Q: The target is an ASCH domain-containing protein: MPKLAISVRQPWAWAIVHAGKSVENRSWKKGNPGLKFRGECCVHASKGMTRAEYEDAADFMATLGVTCPAPGDLQRGGIIGITTVADIVTELDSRWFFGPKGLLLRDTRPVDFIPSVGALGFFEWKPTPAESVEAAPKWLQPQPKADQPQPSFQLQLFGSQND

The starting antibody Fv is: VH: EVQLVQSGAEVKKPGSSVKVSCKASGGIFKKDLISWVRQAPGQGLEWMGVILPLFGRLNYAQKFQGRVTITADESTSTAYMELSSLRSEDTAVYYCARMKYGAYGPYSWGQGTLVTVSS VL: NFMLTQPHSVSESPGKTVTISCTRSSGDFSFYNIQWYQQRPGSAPTTVIYEADKRPSGVPDRFSGSIDSSSNSASLTISGLKTEDEADYYCQSMKIPLLIYVFGGGTKLTVL

A: All structures and binding effects here are computed rather than measured, and would need experiments to confirm them.

Q: What do H:L54K and H:G102I do together?

A: Numbering runs sequentially along each chain, with H: for heavy, L: for light and no prefix for the target. H:Leu54 in CDR-H2 grazes Asp93, and H:Gly102 in CDR-H3 brushes the loop from Phe97 to Pro100. The variant ranks far worse than the start and has no reliable pose. Isoleucine may crowd a loop that glycine fits beside, but either mutation could be responsible.

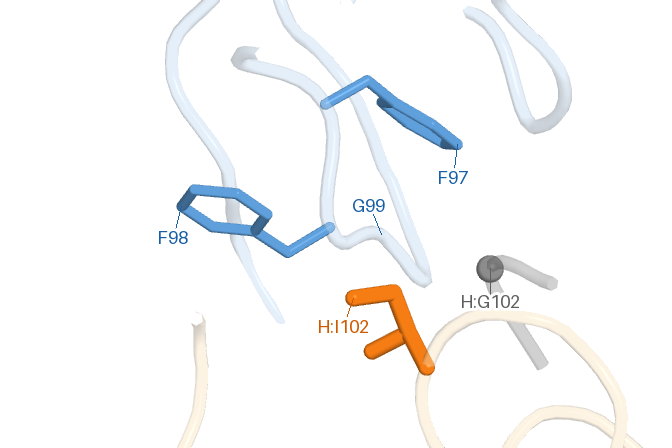
H:G102I is overlaid on the earlier pose near Phe97, Phe98 and Gly99, with the old residue gray, the new one orange and the target blue. In every panel, a dashed line is a polar contact in that particular model; a bond that most other predictions lack is treated as absent in the text.

Q: What about L:L98Y?

A: L:Leu98 in CDR-L3 rests against the helical residues Asp56 and Phe60. With tyrosine, the antibody is predicted to bind far more weakly. Its placement is uncertain, though a long, rigid ring may simply not fit against the helix.

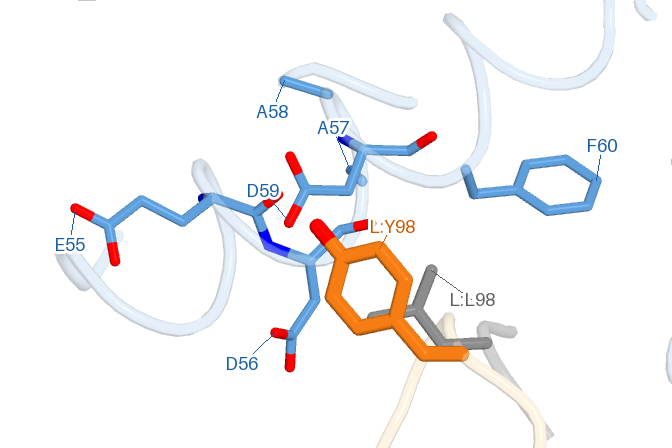
L:L98Y is laid onto the earlier pose beside Glu55 through Phe60.

Q: And L:K95H, in the same loop?

A: L:Lys95 forms a salt bridge with Asp56. This variant ranks far worse, with no dependable pose. Histidine is shorter and mostly uncharged, so it probably cannot maintain that pairing.

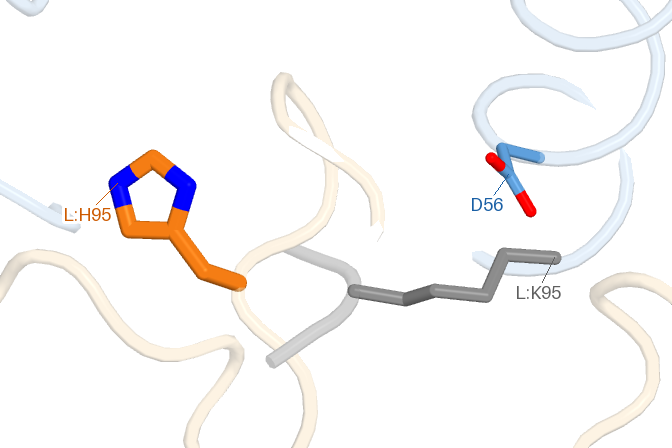
L:K95H is shown with Asp56.

Q: How does H:L54H with H:F55L fare?

A: H:Leu54 lightly contacts Asp93, while H:Phe55 lies across Asp93, Ser94 and Arg95. The pair is predicted to bind more weakly. The histidine still only grazes Asp93, the new leucine just skims Asp93 and Arg95, and in the shifted pose H:Lys31 loses its salt bridge to Asp93. Losing the broad ring is a plausible cause, although the two mutations are not separated.

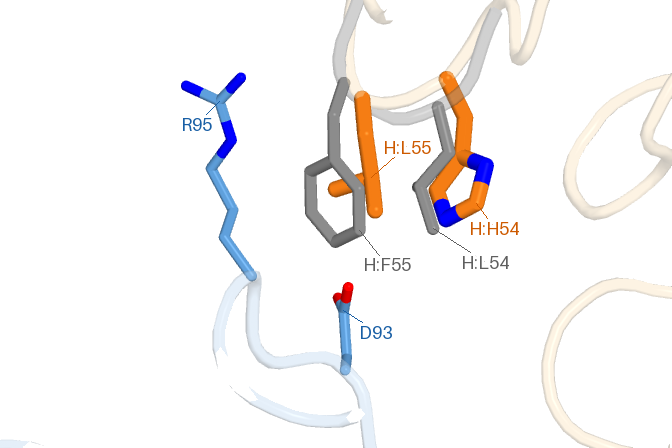
H:F55L and H:L54H appear near Asp93 and Arg95, with the old binder laid onto the new pose.

Q: What happens with H:Y104F and L:F31L?

A: H:Tyr104 in CDR-H3 hydrogen-bonds to the Phe98 backbone and leans on Pro100. L:Phe31 in CDR-L1 covers Asn25, Arg26, Ser27 and Pro100. The variant ranks far worse and cannot be placed with confidence. Removing the tyrosine hydroxyl may cost the hydrogen bond, and the smaller leucine could contribute too.

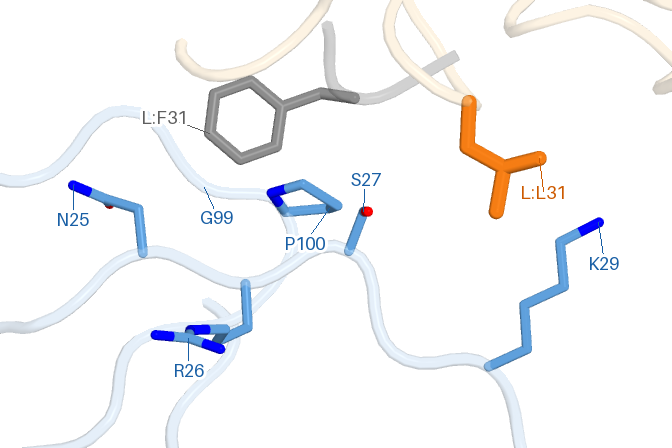
L:F31L is overlaid on the earlier pose near Asn25, Arg26, Ser27 and Pro100.

Q: And L:F31Q alone?

A: This replaces the same ring, which lies against Asn25 through Ser27 and Pro100. The variant ranks about the same, so the start remains the best design so far. The pose moves and glutamine finds no lasting contact, which suggests that the ring's packing is dispensable.

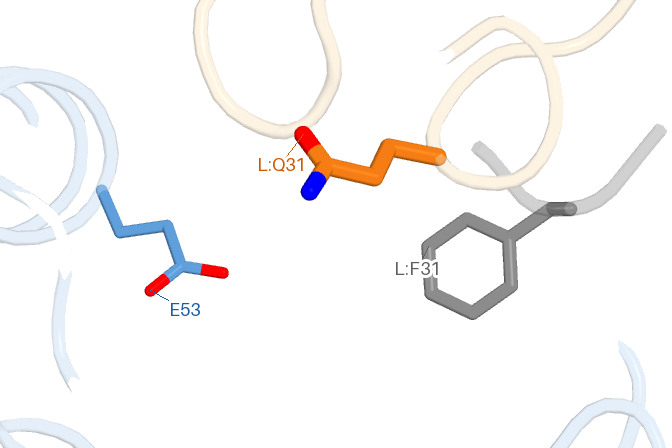
L:F31Q is shown with the target's Glu53, with the old binder laid onto the new pose.

Q: What about H:K100N with L:I96Y?

A: H:Lys100 in CDR-H3 lies against Glu91 and forms a salt bridge with it, and L:Ile96 in CDR-L3 contacts Phe98. The variant is predicted to bind far more weakly, and no trustworthy pose emerges. Lost charge pairing, crowding at Phe98, or both could explain it.

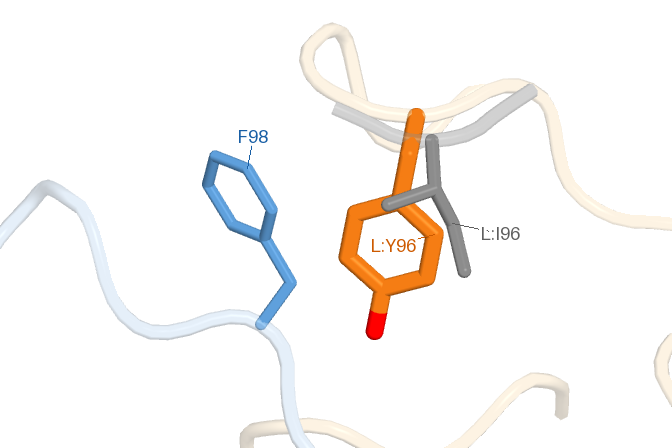
L:I96Y is laid onto the earlier pose beside Phe98.

Q: What does L:I96N do by itself?

A: L:Ile96 offers a nonpolar surface to the Phe98 ring. The variant ranks far worse, again without a reliable pose. Polar asparagine is probably a poor partner for that ring, and here the loss traces to a single position.

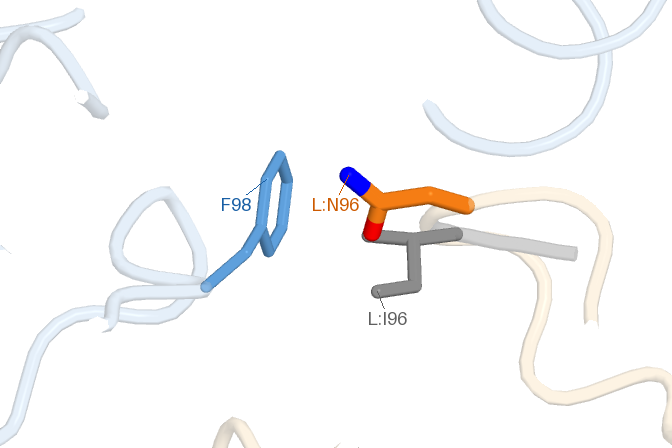
L:I96N is overlaid on the earlier pose next to Phe98.

Q: How does H:Y104S compare?

A: H:Tyr104 bonds to the Phe98 backbone and sits against Pro100. With serine, the design is predicted to bind far more weakly. The pose changes and serine holds no stable contact, probably because its hydroxyl cannot reach the loop without the ring.

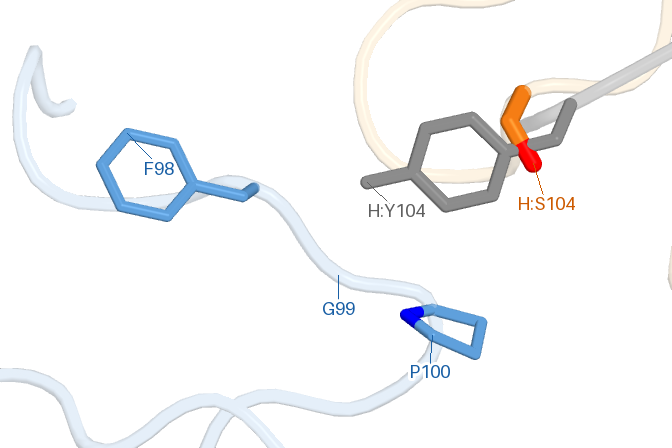
H:Y104S is shown with Phe98, Gly99 and Pro100.

Q: What about H:K30S with L:K54E?

A: Neither H:Lys30 in CDR-H1 nor L:Lys54 in CDR-L2 touches the target consistently. The variant ranks better and becomes the best design so far, so both mutations carry forward. H:Ser30 makes no steady contact either, but L:Glu54 forms a salt bridge with Lys29. As the pose adjusts, L:Glu51 gains a salt bridge and a backbone hydrogen bond to Lys29, and H:Tyr104 settles against Phe98. Reversing a positive charge near Lys29 is the likely benefit, though neither mutation is tested alone.

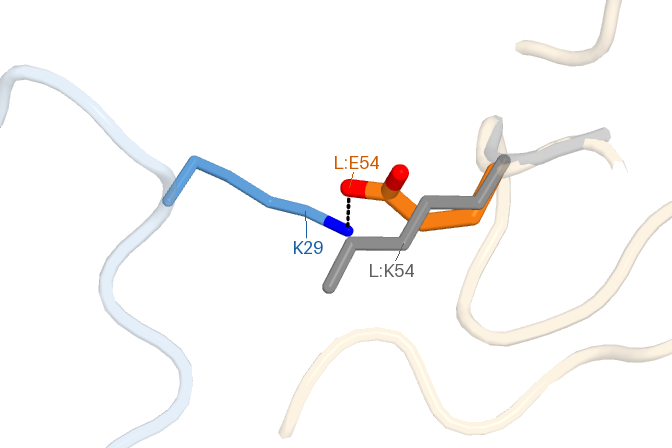
L:K54E appears beside Lys29, with the old binder laid onto the new pose.

Q: What does H:Y101F do on that background?

A: H:Tyr101 in CDR-H3 hydrogen-bonds to the Phe97 backbone. Predicted binding is essentially unchanged, and tyrosine stays. In a shifted pose, phenylalanine rests on Phe98, H:Lys31 pairs with Glu91 and L:Tyr32 meets Pro100. Meanwhile Lys29 loses its packing with L:Tyr32 and its bonds to L:Glu51, so gains and losses may cancel.

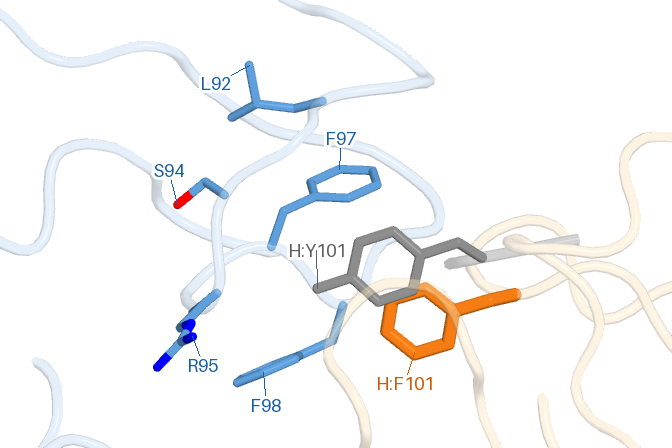
H:Y101F is shown among Leu92, Ser94, Arg95, Phe97 and Phe98.

Q: And H:Y107D combined with L:F31Q?

A: H:Tyr107 in CDR-H3 has no persistent contact, and L:Phe31 now rests on Asn25. The variant is predicted to bind more tightly, and both mutations join the best design so far. L:Gln31 makes a backbone hydrogen bond to Ser27, while H:Asp107 finds no steady partner. The pose shifts, H:Tyr104 loses its bond and packing with Phe98, and L:Leu98 leaves Leu155. The Ser27 bond may help, but L:F31Q was neutral earlier, so the aspartate or the changed background could matter too.

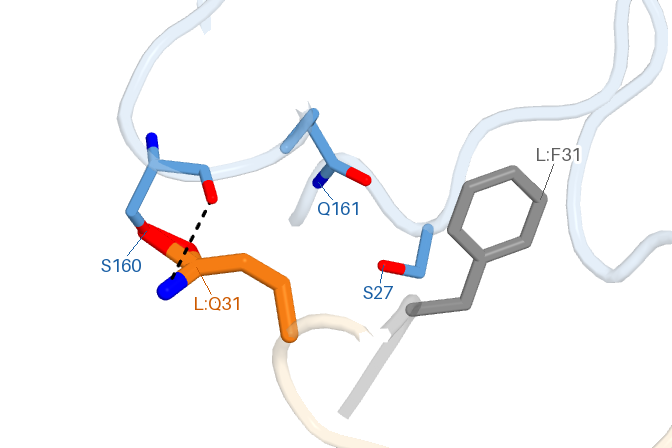
L:F31Q appears near Ser27, Ser160 and Gln161, with the old binder laid onto the new pose.

Q: How about H:K100N with L:D53E?

A: Both original residues form salt bridges, H:Lys100 with Glu91 and L:Asp53 in CDR-L2 with Lys29. The variant ranks far worse. Asparagine holds no contact, and glutamate touches Lys29 without the bridge. In the altered pose H:Lys31 pairs with Glu91, but H:Leu54 comes off Asp93, and H:Tyr101 loses its Ser94 backbone bond and Phe97 packing. Both variants carrying H:K100N fall sharply, which points to the lysine without isolating it.

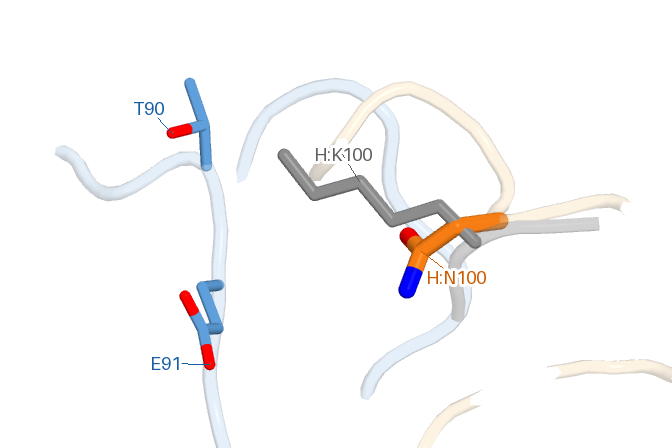
H:K100N is shown with Thr90 and Glu91.

Q: What comes of H:Y101T with L:Y32F?

A: H:Tyr101 bonds to the backbones of Ser94 and Phe97 and lies against Phe97. L:Tyr32 in CDR-L1 contacts Ser27 and Lys29. The pair is predicted to bind far more weakly and yields no dependable pose. Since phenylalanine was tolerated in place of H:Tyr101, losing that ring is a reasonable suspect, but L:Y32F may share the blame.

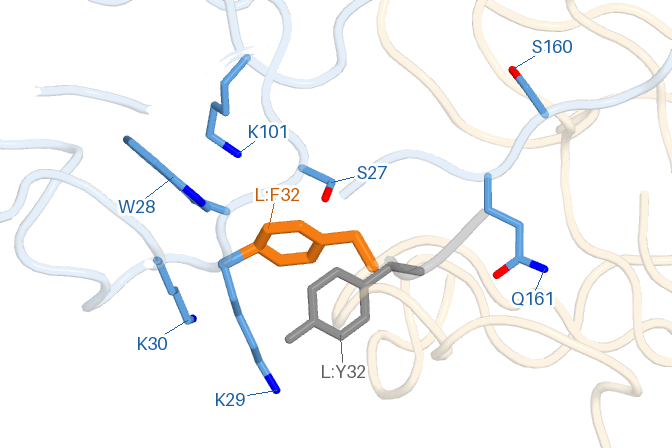
L:Y32F is shown near Ser27, Trp28, Lys29 and Lys30.

Q: And H:F55I with L:E51I?

A: H:Phe55 spans Asp93 to Arg95, with a backbone hydrogen bond to Arg95. L:Glu51 in CDR-L2 has a backbone hydrogen bond to Lys29 and touches Pro100. The variant ranks far worse, and its pose is unresolved. Branched isoleucine may cover the loop less well than a flat ring, and removing an acid near Lys29 could also hurt.

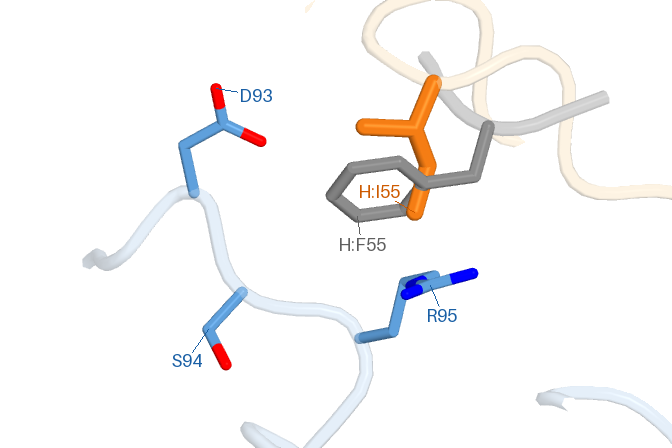
H:F55I is shown with Asp93, Ser94 and Arg95.

Q: What does L:Y32D do?

A: L:Tyr32 lies against Ser27 and Lys29. The variant ranks about level with the best design so far and is not kept. Aspartate touches Lys29 without a salt bridge. With the pose displaced, L:Gln31 gains packing on Ser27 and a hydrogen bond to its backbone, while L:Lys95 loses its bridge to Asp56. The ring seems replaceable, perhaps because these changes offset each other.

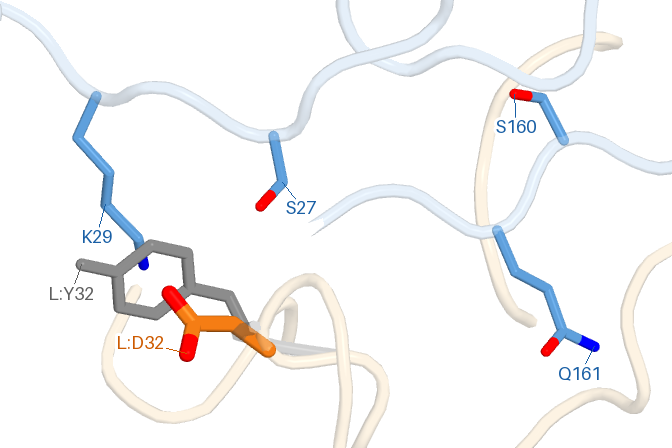
L:Y32D is shown with Ser27, Lys29, Ser160 and Gln161.

Q: What about L:Q31N?

A: L:Gln31 makes a backbone hydrogen bond to Ser27. The variant is predicted to bind more tightly and becomes the best design so far. Asparagine keeps that bond in a shifted pose. The shorter amide may fit more easily, but the contacts do not explain the gain.

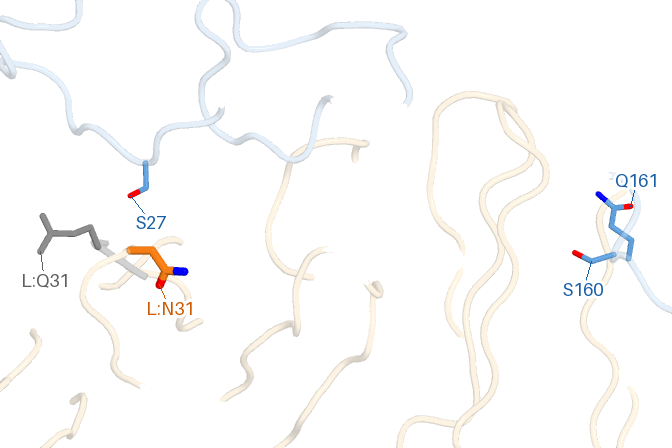
L:Q31N is shown with Ser27, Ser160 and Gln161.

Q: Which design ranks best overall?

A: The one carrying H:K30S, H:Y107D, L:F31N and L:K54E, which ranks far better than the start and has a confidently predicted interface: VH: EVQLVQSGAEVKKPGSSVKVSCKASGGIFSKDLISWVRQAPGQGLEWMGVILPLFGRLNYAQKFQGRVTITADESTSTAYMELSSLRSEDTAVYYCARMKYGAYGPDSWGQGTLVTVSS VL: NFMLTQPHSVSESPGKTVTISCTRSSGDFSNYNIQWYQQRPGSAPTTVIYEADERPSGVPDRFSGSIDSSSNSASLTISGLKTEDEADYYCQSMKIPLLIYVFGGGTKLTVL

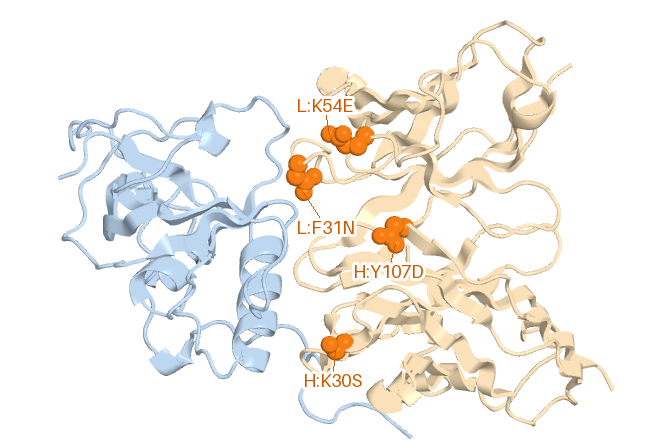
The whole complex shows the target in pale blue and the binder in pale orange, with side chains that differ from the start as orange spheres.

Q: What does this target want from a binder?

A: The predictions favor complementary charges around a nonpolar patch. L:Asp53 and L:Glu54 supply acids for Lys29, while H:Lys100, H:Lys31 and L:Lys95 pair with Glu91, Asp93 and Asp56, respectively. Of these, only L:Lys95 is tested alone.

For packing, they favor aliphatic side chains at L:Ile96, against Phe98, and L:Leu98, against Asp56. L:Pro97 touches Trp12, Asp56, Phe60 and Phe98, and H:Arg57 rests on Phe60, though neither is varied. Aromatic rings appear to suit the loop from Asp93 to Pro100, most clearly at H:Tyr104 and probably at H:Phe55 and H:Tyr101. Beside Ser27, the small amide of L:Asn31 is preferred, while L:Tyr32 can give way to aspartate.

The predictions argue against removing the paired lysines, trading those heavy-chain rings for smaller side chains, making L:Ile96 polar, or putting a bulky ring in place of L:Leu98.